A tryptophan on a strand of an N-acetyltransferase from Nocardiaceae marked the site, sharing it with aromatic loop residues and a helix bearing several arginines. The binder was a nanobody. All structures and outcomes here were computed, so every verdict on binding describes a modelled interface that no experiment has checked.

The target sequence was: MFYRGAMMSEDVIIRAPEFTDAAEIARVHTAVWRSTYGGTVPEAYLDAGSIDRRTAHWQRVLRLHSTDHAVAIAELDSAVVGLAHCGVEDGRRKLFALYVLDDYHGTGIGQQLLDAVLTEEPTELWVAQDNHRAVAFYRRNGFIPDGVAQDFPGVDGFLTIRMMRANA

The nanobody began as: QVQLQESGGGLVQPGGSLRLSCAASGSEDDFSVMGWYRQTPGNQRELVATIFDPNNTKYADSLKGRFTISRENAENTVYLQMNSLKPEDTAIYYCKYDDTEFLPNFTSYWGQGTQVTVSS

This is the structural model for those sequences.
Amino acid sequence: MFYRGAMMSEDVIIRAPEFTDAAEIARVHTAVWRSTYGGTVPEAYLDAGSIDRRTAHWQRVLRLHSTDHAVAIAELDSAVVGLAHCGVEDGRRKLFALYVLDDYHGTGIGQQLLDAVLTEEPTELWVAQDNHRAVAFYRRNGFIPDGVAQDFPGVDGFLTIRMMRANA
Amino acid sequence: QVQLQESGGGLVQPGGSLRLSCAASGSEDDFSVMGWYRQTPGNQRELVATIFDPNNTKYADSLKGRFTISRENAENTVYLQMNSLKPEDTAIYYCKYDDTEFLPNFTSYWGQGTQVTVSS
């Protein structure tokens, strides 16, 4: 094999998804949730039915063709290994999702996905307080906790925090 | 845009029962948590109960056993059955709809509230 770790990240294709990518995106979304929040969130968020519901969600997102939203997927060997979604909701720009399969953490894929969807505009995100890897990654990208926190709906002790990236 | 329609509040004697309902519309709801909160004057809204599905419910500790939240599958209507009502249950009861499509980011919508009054 001619590839090195850095060259593996350079072999990754970052692209806008097609409508037909929705099911694979949903599987990646759910797989990252299982590895991150398994044992914390209800199983209903992680089971086969949740994959079907997420597929329908992503089909709607991808059909809308909104200029206010950007979606990127990371593809390696024709398989989706990560996704990112940024857009405007209620007049505020938000990073809704940044998910990379566990086997691909630390390869630069998360950074490439973030760069593909993030603009220079002020952007907020929410992240589980105990997801220390994600919090550290967002800090390196200029996101700073602003002191706002919320309990995850329906789950005690699952605290999410807001992080803000201001216009420099 | 989610809109919530609450009903079922009113005046009831201590020991009585009421059933609140809340119908959500305007959502293509793939993932949501619905619930009931209540508020007395000068206090913050406090949790009464939340539901994702019949197997995933949560109640305020003091209300468990007297109040039951339910939700019909695939529908965006939730119910709160309130039994053995006490004067301390007097409050405005608010329906809440949390759009959890983008967790951990979520958007919350609130109903206008329905008054429950338990006469002493």

Numbering ran sequentially along each chain, with no antibody scheme, making that tryptophan the target's Trp126. Every edit was to the nanobody, and each variant was built on and compared with the best design so far.

The first variant changed Lys58 to Gln in CDR2, and predicted binding held level. Lysine had formed a salt bridge with the target's Asp156, which glutamine only grazed, so the bridge seemed dispensable. Lysine stayed.

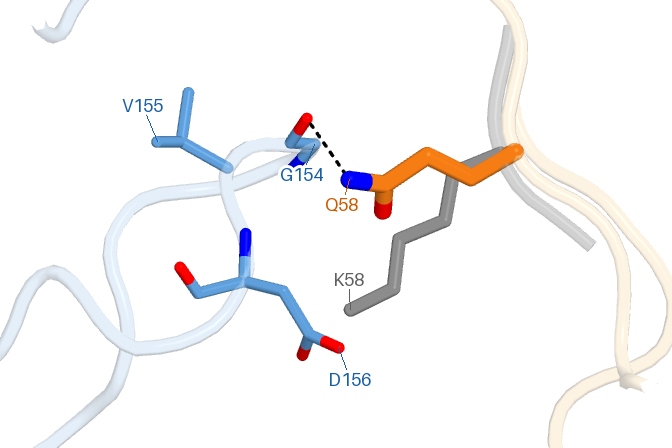
Lys58 to Gln is shown near Gly154, Val155 and Asp156, with the old side chain gray, the new one orange and target residues blue. Dashes in these pictures mark polar contacts in a single prediction; the text goes by what most predictions agree on, which may be fewer bonds.

In CDR3, Phe102 to Trp with Pro104 to Leu gave a predicted gain, and both were kept. Residue 102 left the target's His57, His85 and Phe96 for Ser50, Arg53 and Arg54, its backbone hydrogen-bonding to His29. Leucine retained proline's contacts with target Trp126, Val127 and Thr160 and added Trp33, Phe152 and Phe158. It plausibly filled this aromatic pocket better, though neither edit could claim the gain alone.

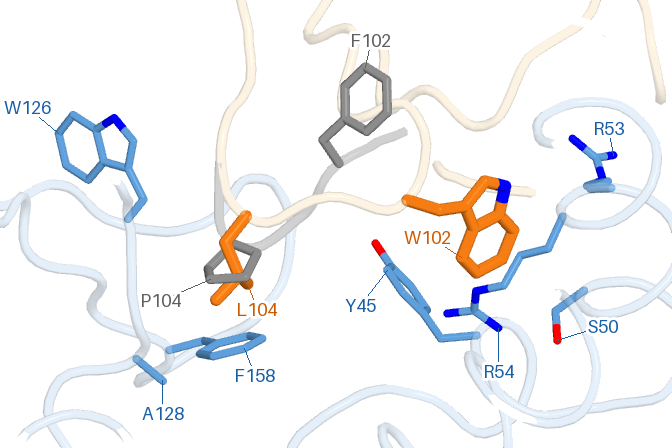
Phe102 to Trp and Pro104 to Leu appear with target Arg53, Arg54, Trp126 and Phe158.

Phe106 to Leu made no appreciable difference to the prediction and was dropped. Either side chain lay against the target's Gln150, Phe152 and Pro153, suggesting that this patch did not require a ring.

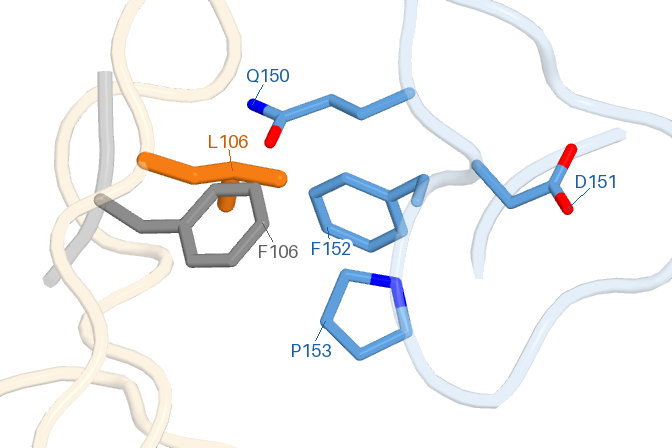
Phe106 to Leu is shown beside target Gln150, Phe152 and Pro153.

Phe52 to Met with Leu104 to Phe was predicted to bind worse. Methionine kept the contacts with target Ala44 and Tyr45, while phenylalanine kept leucine's pocket neighbours and added Tyr37. The ring may have crowded the pocket, but the contacts did not establish a cause.

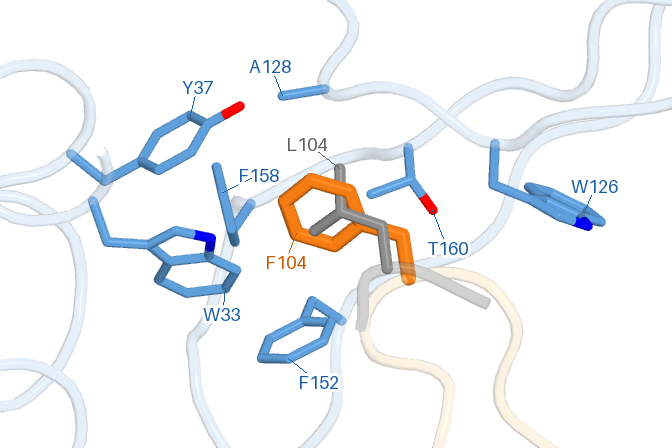
Leu104 to Phe appears among target Trp33, Tyr37, Trp126 and Phe158.

Phe52 to Trp, Leu103 to Asn and Asn105 to His together came out behind in the prediction. Residue 52 traded the target's Tyr45 for Arg53, residue 103 added Tyr99 to its Phe96 contact, and histidine gained a hydrogen bond to Lys94. New contacts did not ensure improvement, and the responsible edit remained unclear.

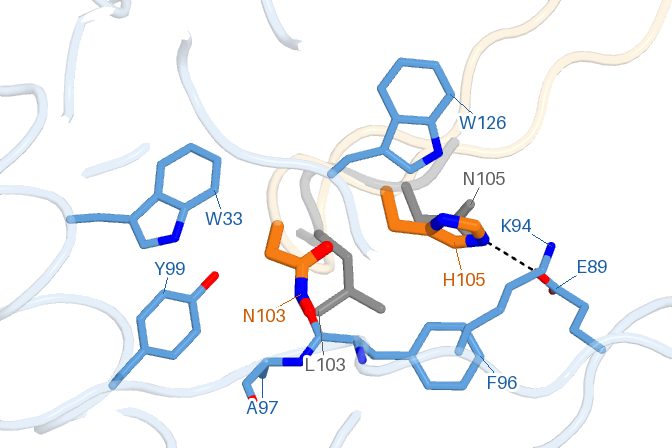
Leu103 to Asn and Asn105 to His appear with target Glu89, Lys94, Phe96 and Tyr99.

Phe31 to Trp, in CDR1, left predicted binding about the same. The larger ring reached beyond the target's Tyr45 to Ser50, Arg53 and Arg54 without evident benefit, so phenylalanine remained.

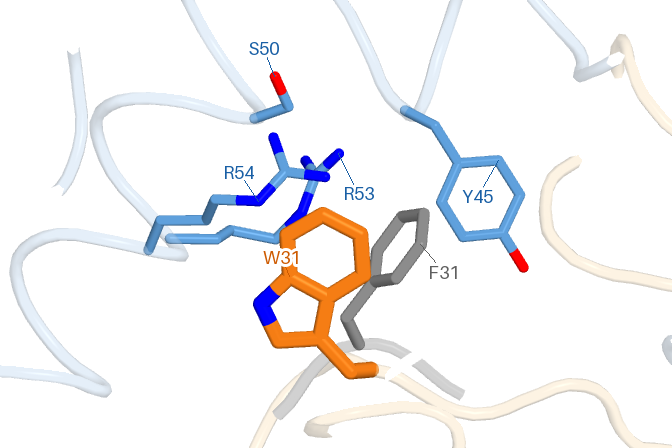
Phe31 to Trp is shown against target Tyr45, Ser50, Arg53 and Arg54.

Combining Phe31 to Asp, Asp53 to Phe and Phe106 to Met brought a large predicted loss. The original residues had respectively touched the target's Tyr45, brushed Ala44 and rested on the stretch around Phe152. This variant could not be placed reliably on the target, leaving no trustworthy new contacts to interpret.

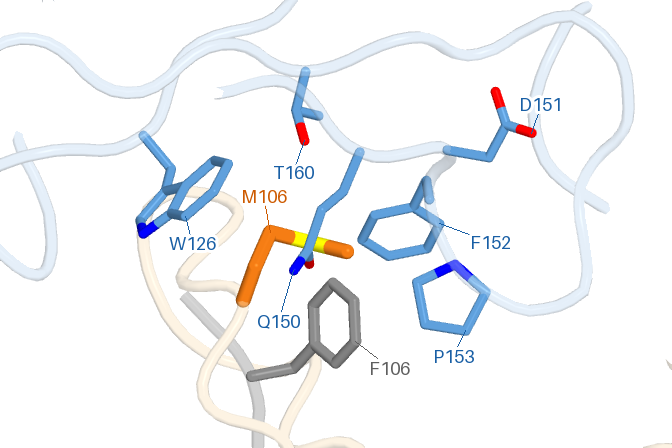
Phe106 to Met is drawn with target Gln150, Phe152 and Pro153.

Phe31 to Val with Asn56 to Phe produced a predicted tie and was set aside. Valine still met the target's Tyr45 and added Arg53, while residue 56 stayed against Pro42.

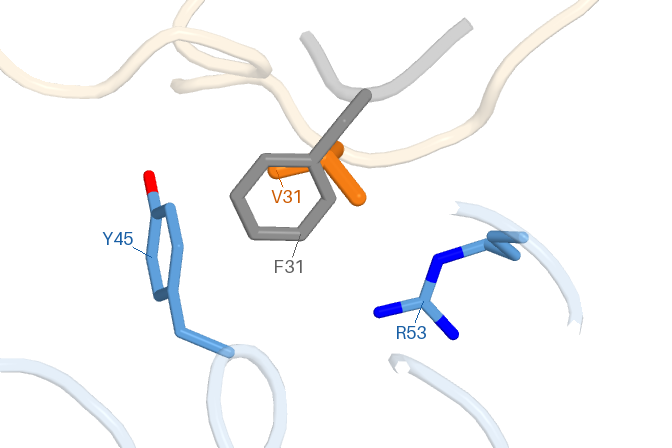
Phe31 to Val appears beside target Tyr45 and Arg53.

Asn56 to Ile with Thr107 to Glu was expected to hurt badly. Isoleucine kept the target's Pro42 and added Ala44. Threonine had only skimmed target Glu89, whereas glutamate formed salt bridges with Arg92 and Lys94 but lay close to Glu89 and Asp90. Repulsion from those acids may have outweighed the attraction.

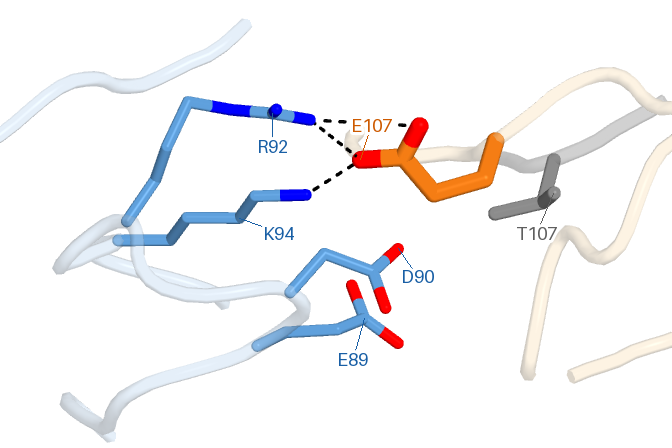
Thr107 to Glu is shown among target Glu89, Asp90, Arg92 and Lys94.

Phe52 to Leu, Trp102 to Ser and Leu103 to Ser came out ahead in the prediction and were carried forward together. Residue 52 exchanged the target's Ala44 for Pro42 while keeping Tyr45. Ser102 preserved the backbone bond to target His29 and hydrogen-bonded to His57, while Ser103 only brushed Phe96, where leucine had packed. The contacts did not reveal which edit helped.

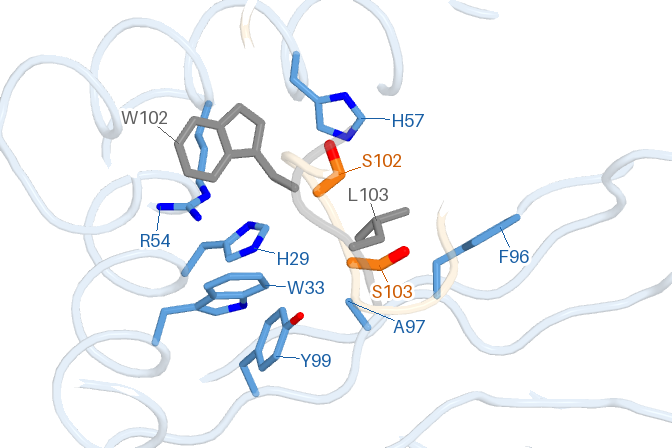
Trp102 to Ser and Leu103 to Ser appear with target His29, His57 and Phe96.

With Glu28 to Ser, Asp98 to Lys and Thr100 to Arg, the nanobody was predicted to bind far worse. Serine gave up a salt bridge to the target's Arg60, while lysine remained against Pro153. Arginine lost threonine's hydrogen bond to target Tyr45 and paired with Glu89, but also approached the positive Arg60. So much added positive charge probably suited this arginine-bearing surface poorly.

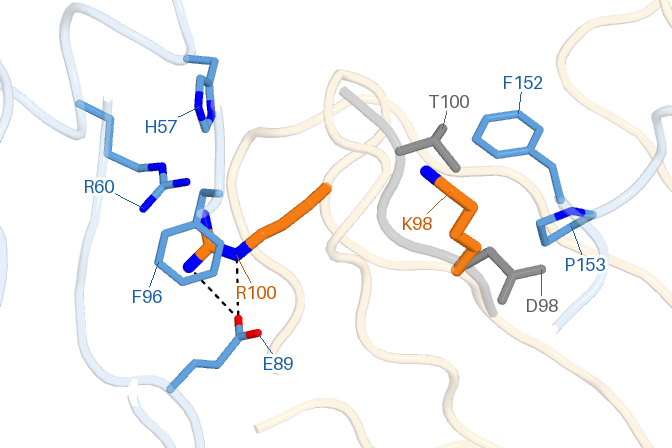
Asp98 to Lys and Thr100 to Arg appear with target Arg60, Glu89 and Pro153, the old binder overlaid on the new pose.

Glu28 to Thr with Phe106 to Tyr was expected neither to help nor hurt, and was not kept. Tyrosine preserved phenylalanine's contacts. Threonine lost the bridge to target Arg60, but the nanobody's Asp30 formed one, perhaps compensating.

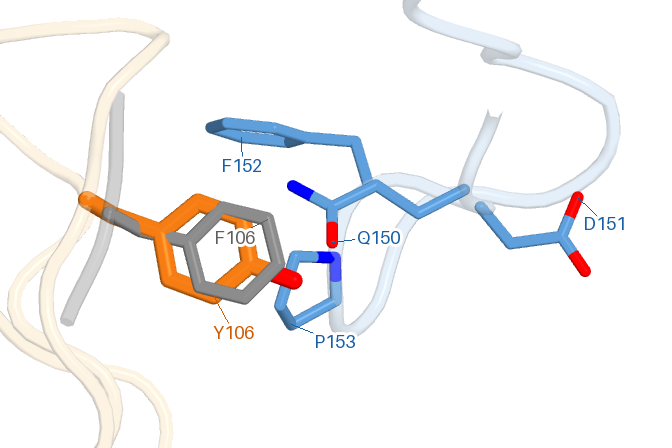
Phe106 to Tyr is shown beside target Gln150, Phe152 and Pro153.

Ser102 to Trp, alone, yielded a predicted gain and joined the best design so far. The backbone bond to target His29 persisted, and tryptophan packed against Arg53, Arg54 and His57 in place of serine's hydrogen bond to His57. Broad packing apparently served better, hinting that the earlier gain with Ser102 had come from its companion edits.

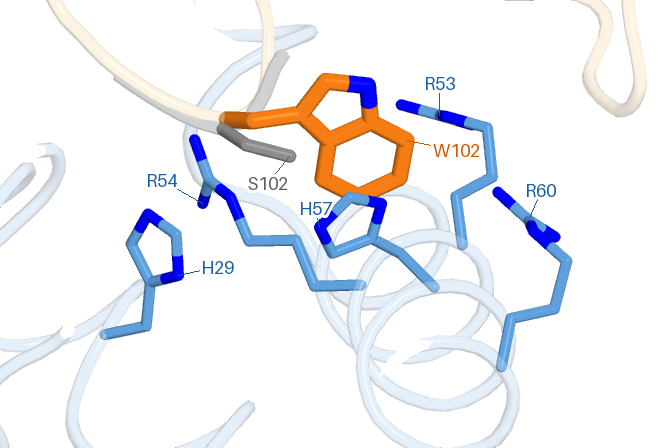
Ser102 to Trp appears with target His29, Arg53, Arg54 and His57.

Asp29 to Thr, in CDR1, was predicted to bind better and was retained. Aspartate had formed a salt bridge with the target's Arg60, whereas threonine scarcely reached Arg53. The contacts did not explain this gain.

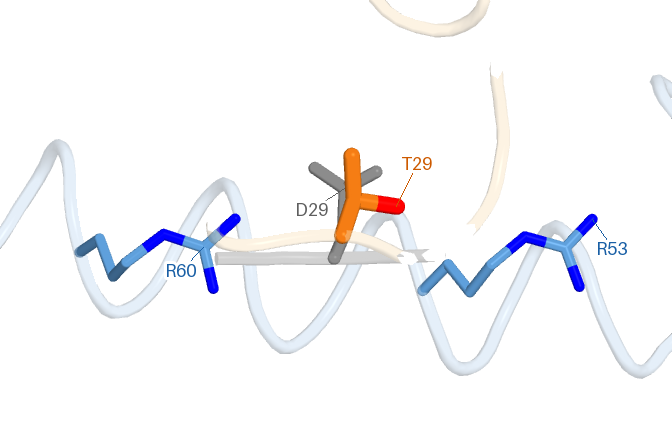
Asp29 to Thr is shown near target Arg53 and Arg60.

Ser103 to Leu came out far behind in the prediction. Serine had by now settled against the target's Phe96 and hydrogen-bonded to its backbone. Leucine, lacking a hydroxyl, lost that bond and made only glancing contact with target Trp33, Tyr99 and Phe152. In this setting, a small hydrogen-bonding side chain seemed the better fit.

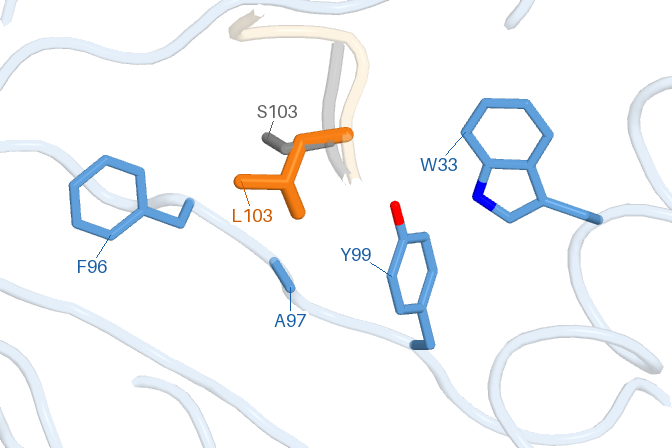
Ser103 to Leu appears among target Trp33, Phe96 and Tyr99.

Phe31 to Ser with Glu101 to Met was expected to hurt. Serine lost the ring's contacts with target Ala44 and Tyr45. Methionine kept the backbone bond to target Arg54 but surrendered glutamate's hydrogen bond to Ser50 and salt bridge with Arg53. Either edit could have been costly.

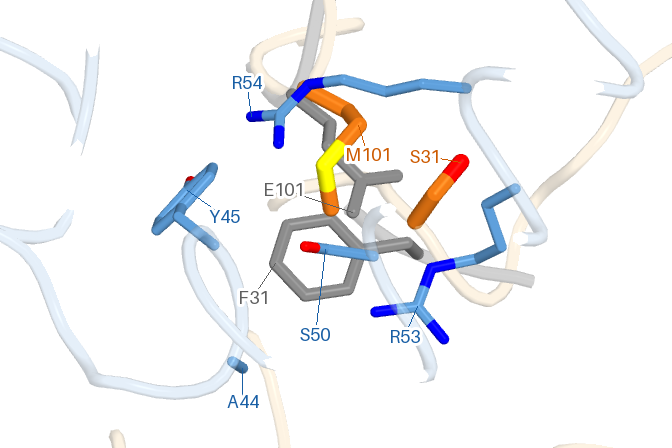
Phe31 to Ser and Glu101 to Met appear with target Tyr45, Ser50 and Arg53.

Glu28 to Ile with Thr100 to Leu gave a large predicted loss. Isoleucine lost the bridge to target Arg60, and leucine still packed against Tyr45, Phe152 and Pro153 but lacked threonine's hydrogen bond to Tyr45. Because an earlier variant had tolerated losing the nanobody's Glu28, suspicion fell on position 100, though it was never edited alone.

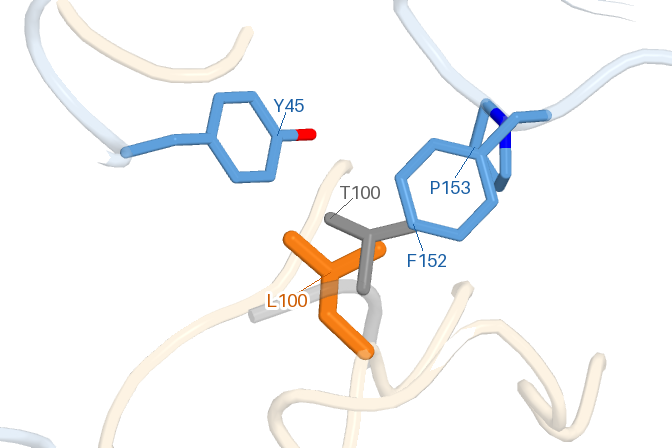
Thr100 to Leu is shown beside target Tyr45, Phe152 and Pro153.

The best design overall carried Asp29 to Thr, Phe52 to Leu, Phe102 to Trp, Leu103 to Ser and Pro104 to Leu. It was predicted to bind far better than the start, with a confidently modelled interface.

Its sequence was: QVQLQESGGGLVQPGGSLRLSCAASGSETDFSVMGWYRQTPGNQRELVATILDPNNTKYADSLKGRFTISRENAENTVYLQMNSLKPEDTAIYYCKYDDTEWSLNFTSYWGQGTQVTVSS

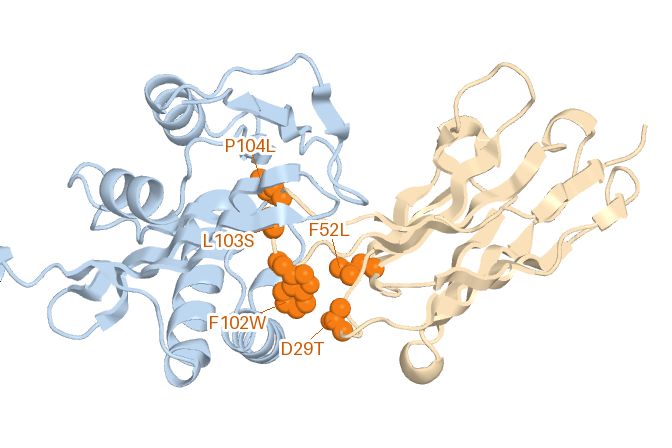
The final complex is shown with the target pale blue, the nanobody pale orange and side chains differing from the start as orange spheres.

The predictions favored an interface carried by CDR3. Single edits supported tryptophan at 102, against the target's His57, and serine at 103, bonded to the backbone of target Phe96. Combined edits suggested leucine at 104 for the target's Trp126 pocket, threonine at 100 for its Tyr45, and glutamate at 101 for its Ser50 and Arg53. Nanobody position 106 accepted aromatic or aliphatic side chains, as did 31 in CDR1, while 29 favored threonine over aspartate for unclear reasons.

The predictions disfavored restoring leucine at 103. Less certainly, since these edits came with others, they argued against phenylalanine at 104, an acid at 107, positive charges at 98 and 100, and hydrophobic replacements at 100 or 101. Overall, they favored hydrophobic packing flanked by well-placed hydrogen bonds, and a salt bridge alone was a poor guide to which design would come out ahead.